# Shaping a minibinder for a DUF192 domain

The target is a DUF192 domain-containing protein from Pseudomonadaceae.

Target sequence: MKSIAYALAVGALLATSVPVTGATQTIRLGDTEFAMEVVADPDSRRQGLMGRESLPFGSGMLFDFPINTRPAIWMHNMVISLDLVFVAADGRIAHVFPEVPPCADLPCAVYQAAEPLRWVFELPAGSVDKLGLKVGDNLDLSVLPATPPPN

Starting minibinder, the first template: MRRKFRAYFVYQNPDDDKMYQLLIDEDDNVYLYAGSPDGLPPKVTESVDFDEELLKDYEKVPVYN

All structures here are computed, and every outcome is a prediction drawn from the modelled interface rather than a measurement.

## The binder's sheet and long loop

If V10F+L23A+V63G is introduced, the predicted verdict for binding is severe impairment. In the template, Leu23 on strand 2 rests against target Leu106 and Pro107, tail residue Val63 covers target Ala72, Ile73 and Trp74, and Val10 on strand 1 grazes that tryptophan. The mutant cannot be placed reliably, but trimming two hydrophobic side chains plausibly removes useful burial.

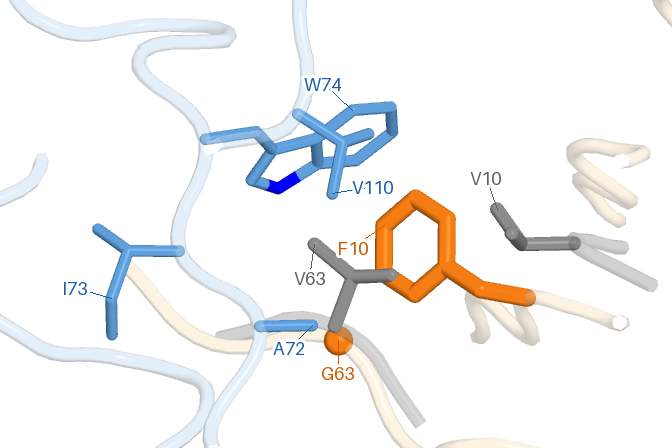
V63G and V10F near target Ala72, Ile73, Trp74 and Val110, with old side chains in gray, new ones in orange and target residues in blue. Dashes in these pictures mark polar contacts in a single prediction; only those that persist from model to model count as bonds in the text.

The L23W+P37V+Y64F mutant is predicted to bind far more weakly than the template. Phe64 preserves the tail contacts of tyrosine, while Trp23 trades target Pro107 for Trp74 and His76. In the long loop after strand 3, Val37 loses proline's backbone hydrogen bond to target Gln112, and binder Gly39 releases target Val110. Loosening this loop may explain the decline.

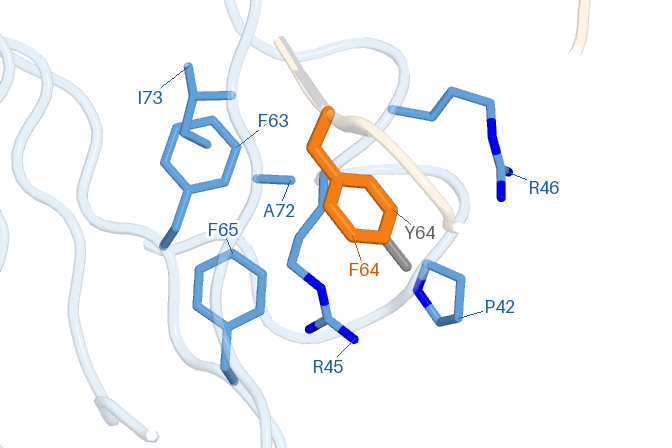
Y64F among target Arg45, Arg46, Phe63 and Phe65.

Our prediction is that V10H+P37L+G39L weakens binding. His10 meets target Trp74 more fully, and Leu37 still touches target Gln112, but the backbone hydrogen bonds from binder positions 37 and 39 disappear. Fresh contact between binder Leu40 and target Phe97 apparently does not compensate.

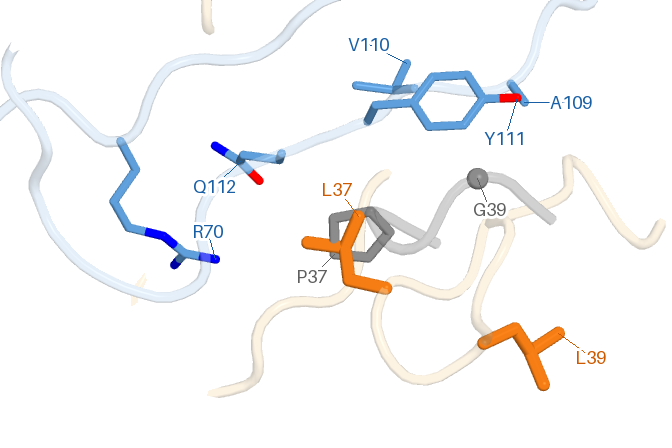
P37L and G39L near target Arg70, Val110, Tyr111 and Gln112.

## The C-terminal tail and its surroundings

For P37K+G39D+N65G, we'd expect much weaker binding than the template's. Lys37 brings positive charge near target Arg70, whose salt bridge with binder Asp17 breaks, and Asp39 finds no partner. Gly65 bonds to the backbone of target Arg45 and Leu49 but gives up asparagine's contacts with target Met50, Trp74 and His76. Both repulsion and lost contacts could contribute.

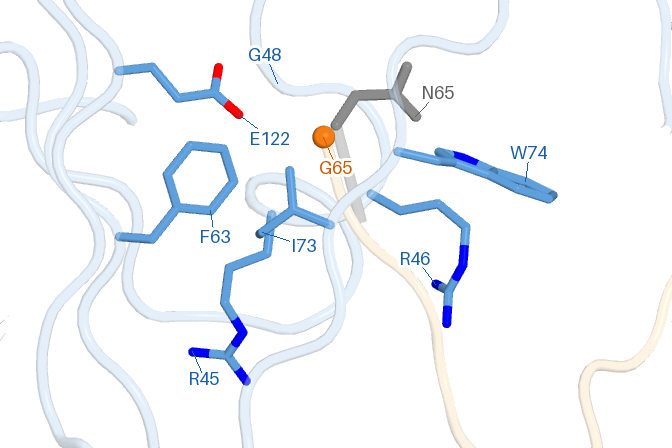
N65G near target Arg45, Gly48 and Trp74.

Y33T+S36D+N65H leaves the binder much weaker in the prediction. His65 keeps asparagine's partners and adds a hydrogen bond to the backbone of target Arg46. However, Thr33 on strand 3 hardly reaches target Pro107, which tyrosine covered, and Asp36, like serine, only skims target Val110. The loop also releases its backbone bonds to target Val110 and Gln112, perhaps outweighing any gain at the tail.

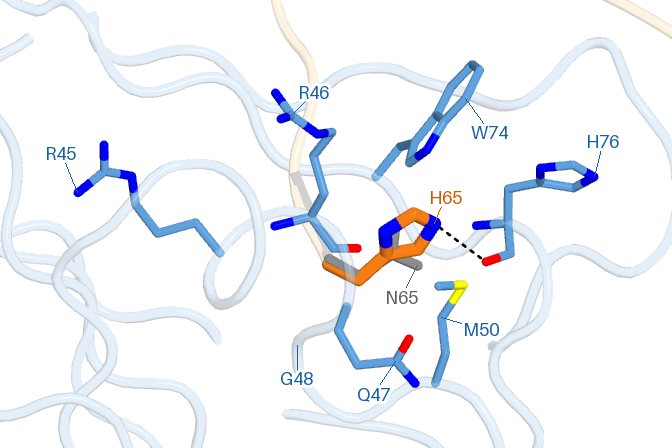
N65H beside target Arg45, Arg46, Met50, Trp74 and His76.

If Y33L+S36Y+V61T is introduced, the computed verdict is a large impairment. Leu33 still meets target Pro107, Tyr36 makes no lasting contact, and Thr61 remains peripheral. Contacts shift elsewhere: binder Glu59 replaces Asp17 opposite target Arg70, Tyr8 leaves target Leu106, and Met19 leaves target Val110. This suggests that the sheet sits less favorably.

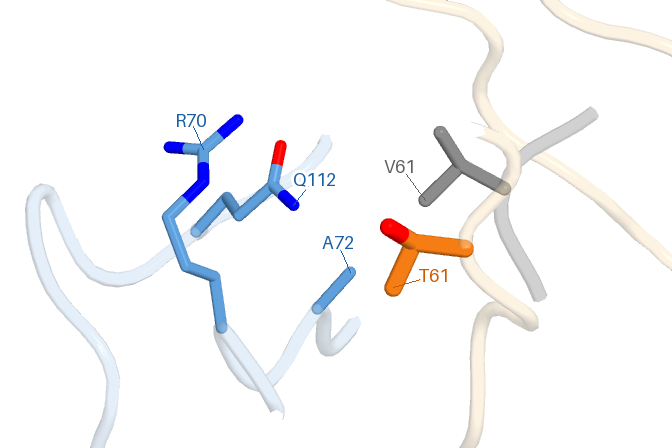
V61T near target Arg70, Ala72 and Gln112.

The P42I+V44A+Y64I mutant is predicted to bind more strongly than the template. Ile64 retains the backbone hydrogen bonds to target Ala72 and Trp74 and the contacts with target Arg45, Arg46 and Phe65. It leaves target Pro42 and reaches Phe63 and Ile73, so a compact, branched side chain may suit this hydrophobic pocket.

In the loop, isoleucine supplies the backbone NH that proline lacks. Binder position 42 gives up its contacts with target Pro107, Cys108 and Ala109 and bonds to the backbone of target Val110, while the bonds from binder Pro37 and Gly39 vanish. Ala44, replacing an unengaged valine, brushes target Pro107. Binder Tyr8, Val10 and Gln21 also gain contact with target His76, Trp74 and Pro107, respectively. No single swap can claim the credit, and all three enter the new template.

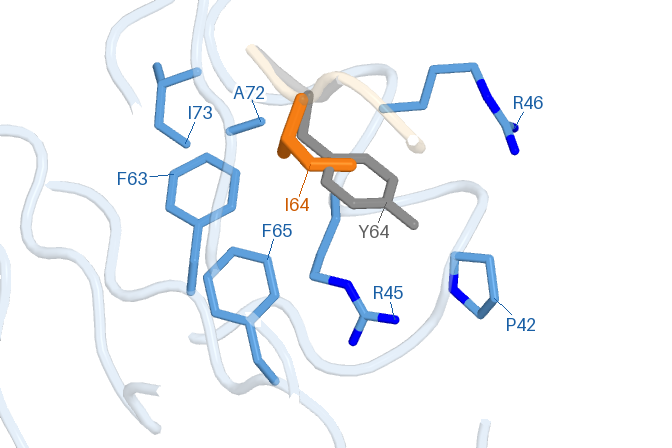
Y64I among target Pro42, Arg45, Arg46, Phe63, Phe65 and Ile73.

Our prediction is that K43S+V63K+I64M greatly weakens binding. No trustworthy arrangement of the complex emerges. Binder Lys43 was marginal, just brushing target Ala109, so the tail is the likelier cause: lysine puts charge where Val63 met hydrophobic groups, and flexible methionine replaces the branched Ile64.

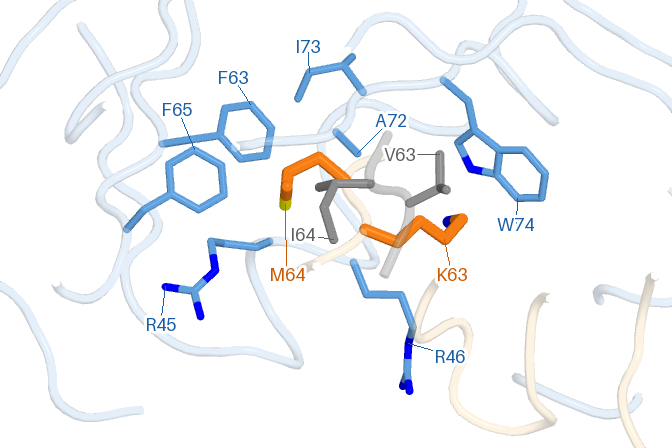
I64M and V63K near target Phe63, Phe65, Ala72, Ile73 and Trp74.

For Q21L+Y33F+N65G, we'd expect binding to fall far below the template's. Leucine cannot reproduce the hydrogen bond from Gln21, on strand 2, to the backbone of target Cys108. Gly65 makes only glancing contacts where asparagine bonded to target Arg45 and His76. Phe33 stays against target Pro107, making the lost polar anchors the more plausible explanation.

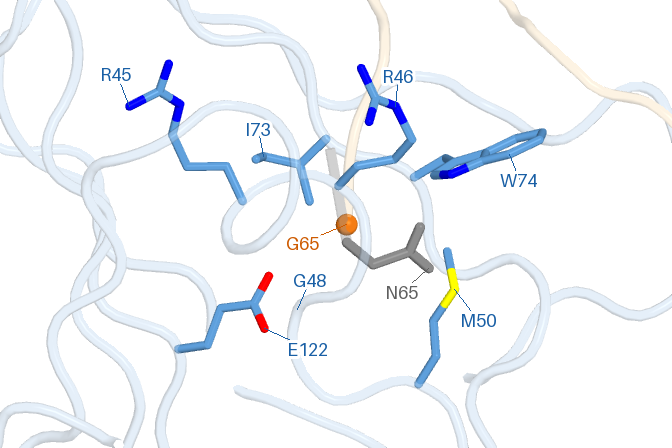
N65G near target Arg45, Gly48, Met50 and Trp74.

Q12K+Y33P+I64L leaves a far weaker predicted binder, with no dependable position on the target. Lysine replaces the strand 1 glutamine that hydrogen-bonds to target Gln112, and leucine alters the branching in the tail pocket. Proline removes the ring covering target Pro107 and may distort strand 3, since it cannot donate a backbone hydrogen bond.

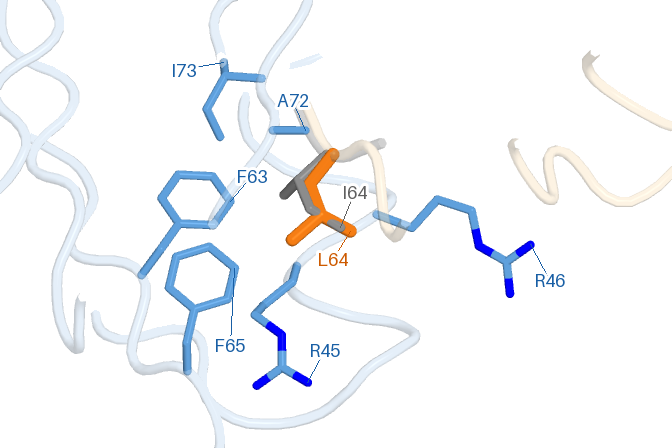
I64L among target Arg45, Arg46, Phe63, Phe65 and Ile73.

If Y8L+Q12S+N65Q is introduced, the modelled verdict is a heavy loss of binding. Tyr8 on strand 1 spans target Trp74, His76 and Leu106, whereas leucine reaches only the tryptophan. Ser12 bonds to target Arg70 instead of Gln112, and binder Asp17 loses its salt bridge. Gln65 preserves asparagine's contacts, so the trouble probably lies in the sheet.

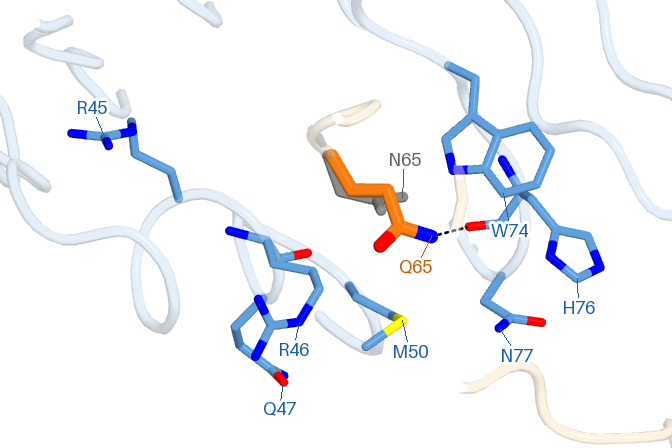
N65Q beside target Arg45, Met50, Trp74 and His76.

## The loop at binder positions 40 to 44

The L40R+I42A+N65F mutant is expected to bind much less strongly than the template. Arg40 abandons the contact of leucine with target Phe97, and Ala42 touches target Pro107 instead of bonding to Val110. Phe65 lies against target Arg46, Met50, Trp74 and His76 but loses asparagine's hydrogen bonds. Both loop and tail appear less securely held.

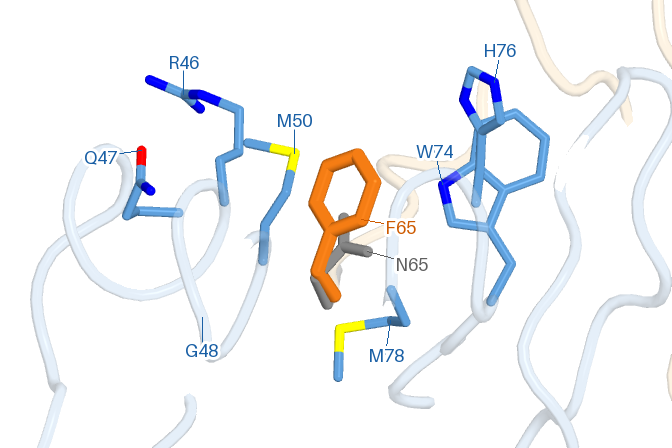
N65F near target Arg46, Met50, Trp74 and His76.

Our prediction is that L40A+P41D+K43R sharply weakens binding. Ala40 no longer reaches target Phe97, Asp41 loses proline's contacts with target Ala109 and Tyr111, and Arg43 is unengaged. The loop reverts to its earlier backbone bonds through binder Pro37 and Gly39, losing the one from Ile42. Leu40 and Pro41 may therefore help hold the template's loop in place.

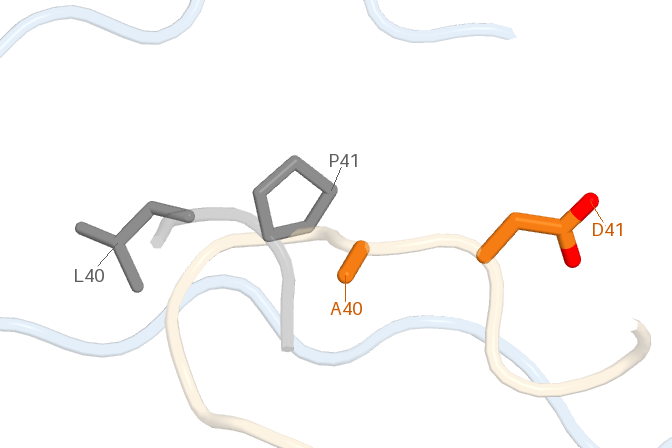
P41D and L40A, with the old binder laid onto the new pose and no target residue close enough to draw.

For L23E+L40H+A44G, we'd expect binding to be far weaker than the template's. Glu23 withdraws from target Leu106 and Pro107, a nonpolar patch with little to offer a carboxylate. His40 meets target Ala109 instead of Phe97, and Gly44 loses a faint contact with target Pro107. Reduced hydrophobic burial is a reasonable explanation.

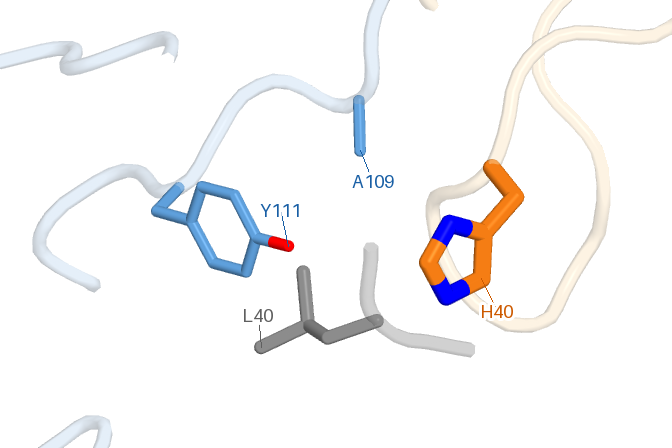
L40H near target Ala109 and Tyr111, with the old binder laid onto the new pose.

## The sheet face and neighboring loops

F5P+Y33F+G39N leaves the binder stronger in the prediction. Pro5, in the N-terminal loop, touches target Leu106 as phenylalanine did. Phe33 keeps a ring against target Pro107, and Asn39 is as unengaged as the template's glycine. Binder Leu23 actually loses contact with target Pro107, so the contacts do not explain the gain. Y33F also appeared in a mutant predicted to be much weaker, which shows how hard it is to judge one swap within a group. All three are carried into the template.

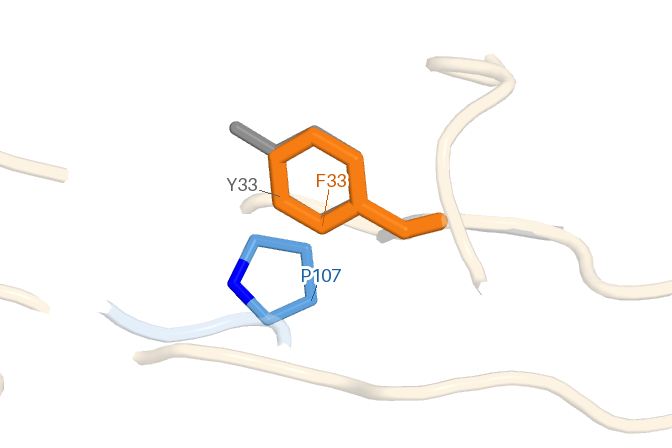
Y33F beside target Pro107.

If Y8N+I42V+I64M is introduced, the predicted verdict is severe impairment. Val42 keeps the backbone bond to target Val110, but Asn8 loses target His76, and Met64 loses target Ile73. These modest changes hardly account for so large a drop, though a smaller, polar residue at binder position 8 would bury less of target Trp74 and Leu106.

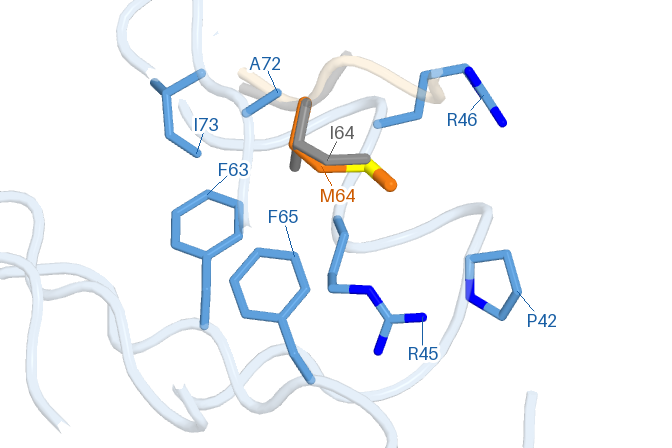
I64M among target Arg45, Arg46, Phe63, Phe65 and Ile73.

The D16T+P41I+N65G mutant is predicted to bind far more weakly than the template. Binder loop position 16 is unengaged either way. Ile41 loses proline's hold on target Ala109 and Tyr111, and neighboring Leu40 leaves target Phe97. Gly65 moves the terminal backbone bond from target Arg45 to Leu49. Since isoleucine is also hydrophobic, proline's shape may be what matters at binder position 41.

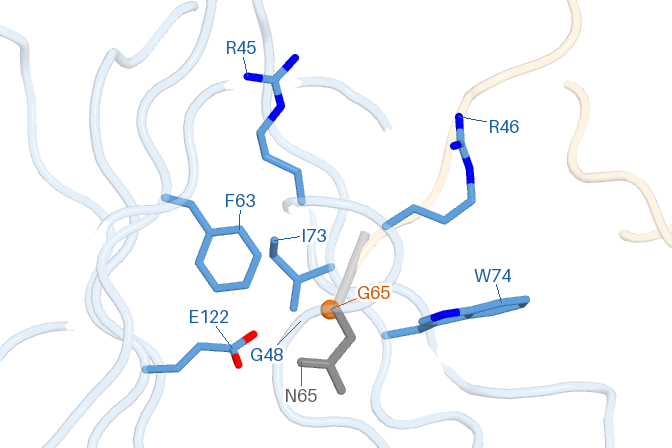
N65G near target Arg45, Arg46, Gly48 and Trp74.

Our prediction is that P5A+Y8F+Q21E greatly weakens binding. The mutant has no convincing docked structure, so explanations are tentative. Ala5 offers target Leu106 less surface, and Phe8 lacks tyrosine's hydroxyl. Glu21 removes the amide donor that probably made the hydrogen bond to the backbone of target Cys108, and puts charge near target Pro107.

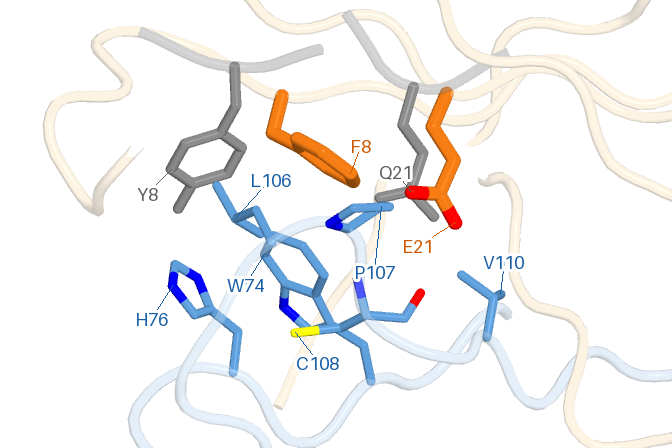
Q21E and Y8F near target Trp74, His76, Leu106, Pro107 and Cys108.

For M19F+L23M+P41I, we'd expect binding well below the template's. In the template, strand 2 residues Met19 and Leu23 meet target Val110 and Leu106, while Pro41 rests on target Ala109 and Tyr111. The mutant's placement is too uncertain to read contacts from. Every replacement is hydrophobic, which suggests that side-chain shape matters too.

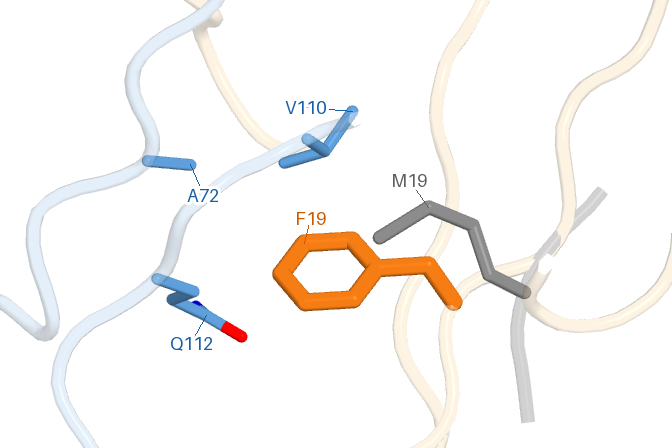
M19F near target Ala72, Val110 and Gln112.

## What the target wants

The best design combines P42I+V44A+Y64I with F5P+Y33F+G39N. It has a confidently modelled interface and is predicted to bind more strongly than the starting minibinder.

Final sequence: MRRKPRAYFVYQNPDDDKMYQLLIDEDDNVYLFAGSPDNLPIKATESVDFDEELLKDYEKVPVIN

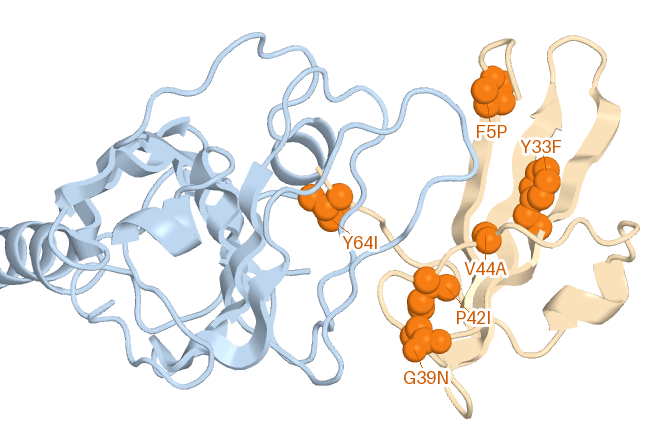
The whole final complex, with the target in pale blue, the binder in pale orange and side chains that differ from the start as orange spheres.

Because swaps always come in groups, preferences at single positions are inferences. At the binder's tail, the predictions favor hydrophobic Val63 against target Ala72, Ile73 and Trp74, and branched Ile64 beside target Phe63 and Phe65, with its backbone bonded to target Ala72 and Trp74. They also favor keeping Asn65, as no mutant replacing it is predicted to improve binding.

On the binder's sheet, they favor Tyr8 across target Trp74, His76 and Leu106, an aromatic ring at position 33 against target Pro107, and nonpolar Val10, Met19 and Leu23. The polar anchors are binder Gln12 to target Gln112, Asp17 to target Arg70, and Gln21 to the backbone of target Cys108. In the long loop, they favor Leu40 against target Phe97, Pro41 against target Ala109 and Tyr111, and Ile42 bonded to the backbone of target Val110.

The predictions discourage shrinking the main hydrophobic contacts, placing charge on nonpolar patches, bringing lysine near target Arg70, putting proline in strand 3 and ending the tail with glycine.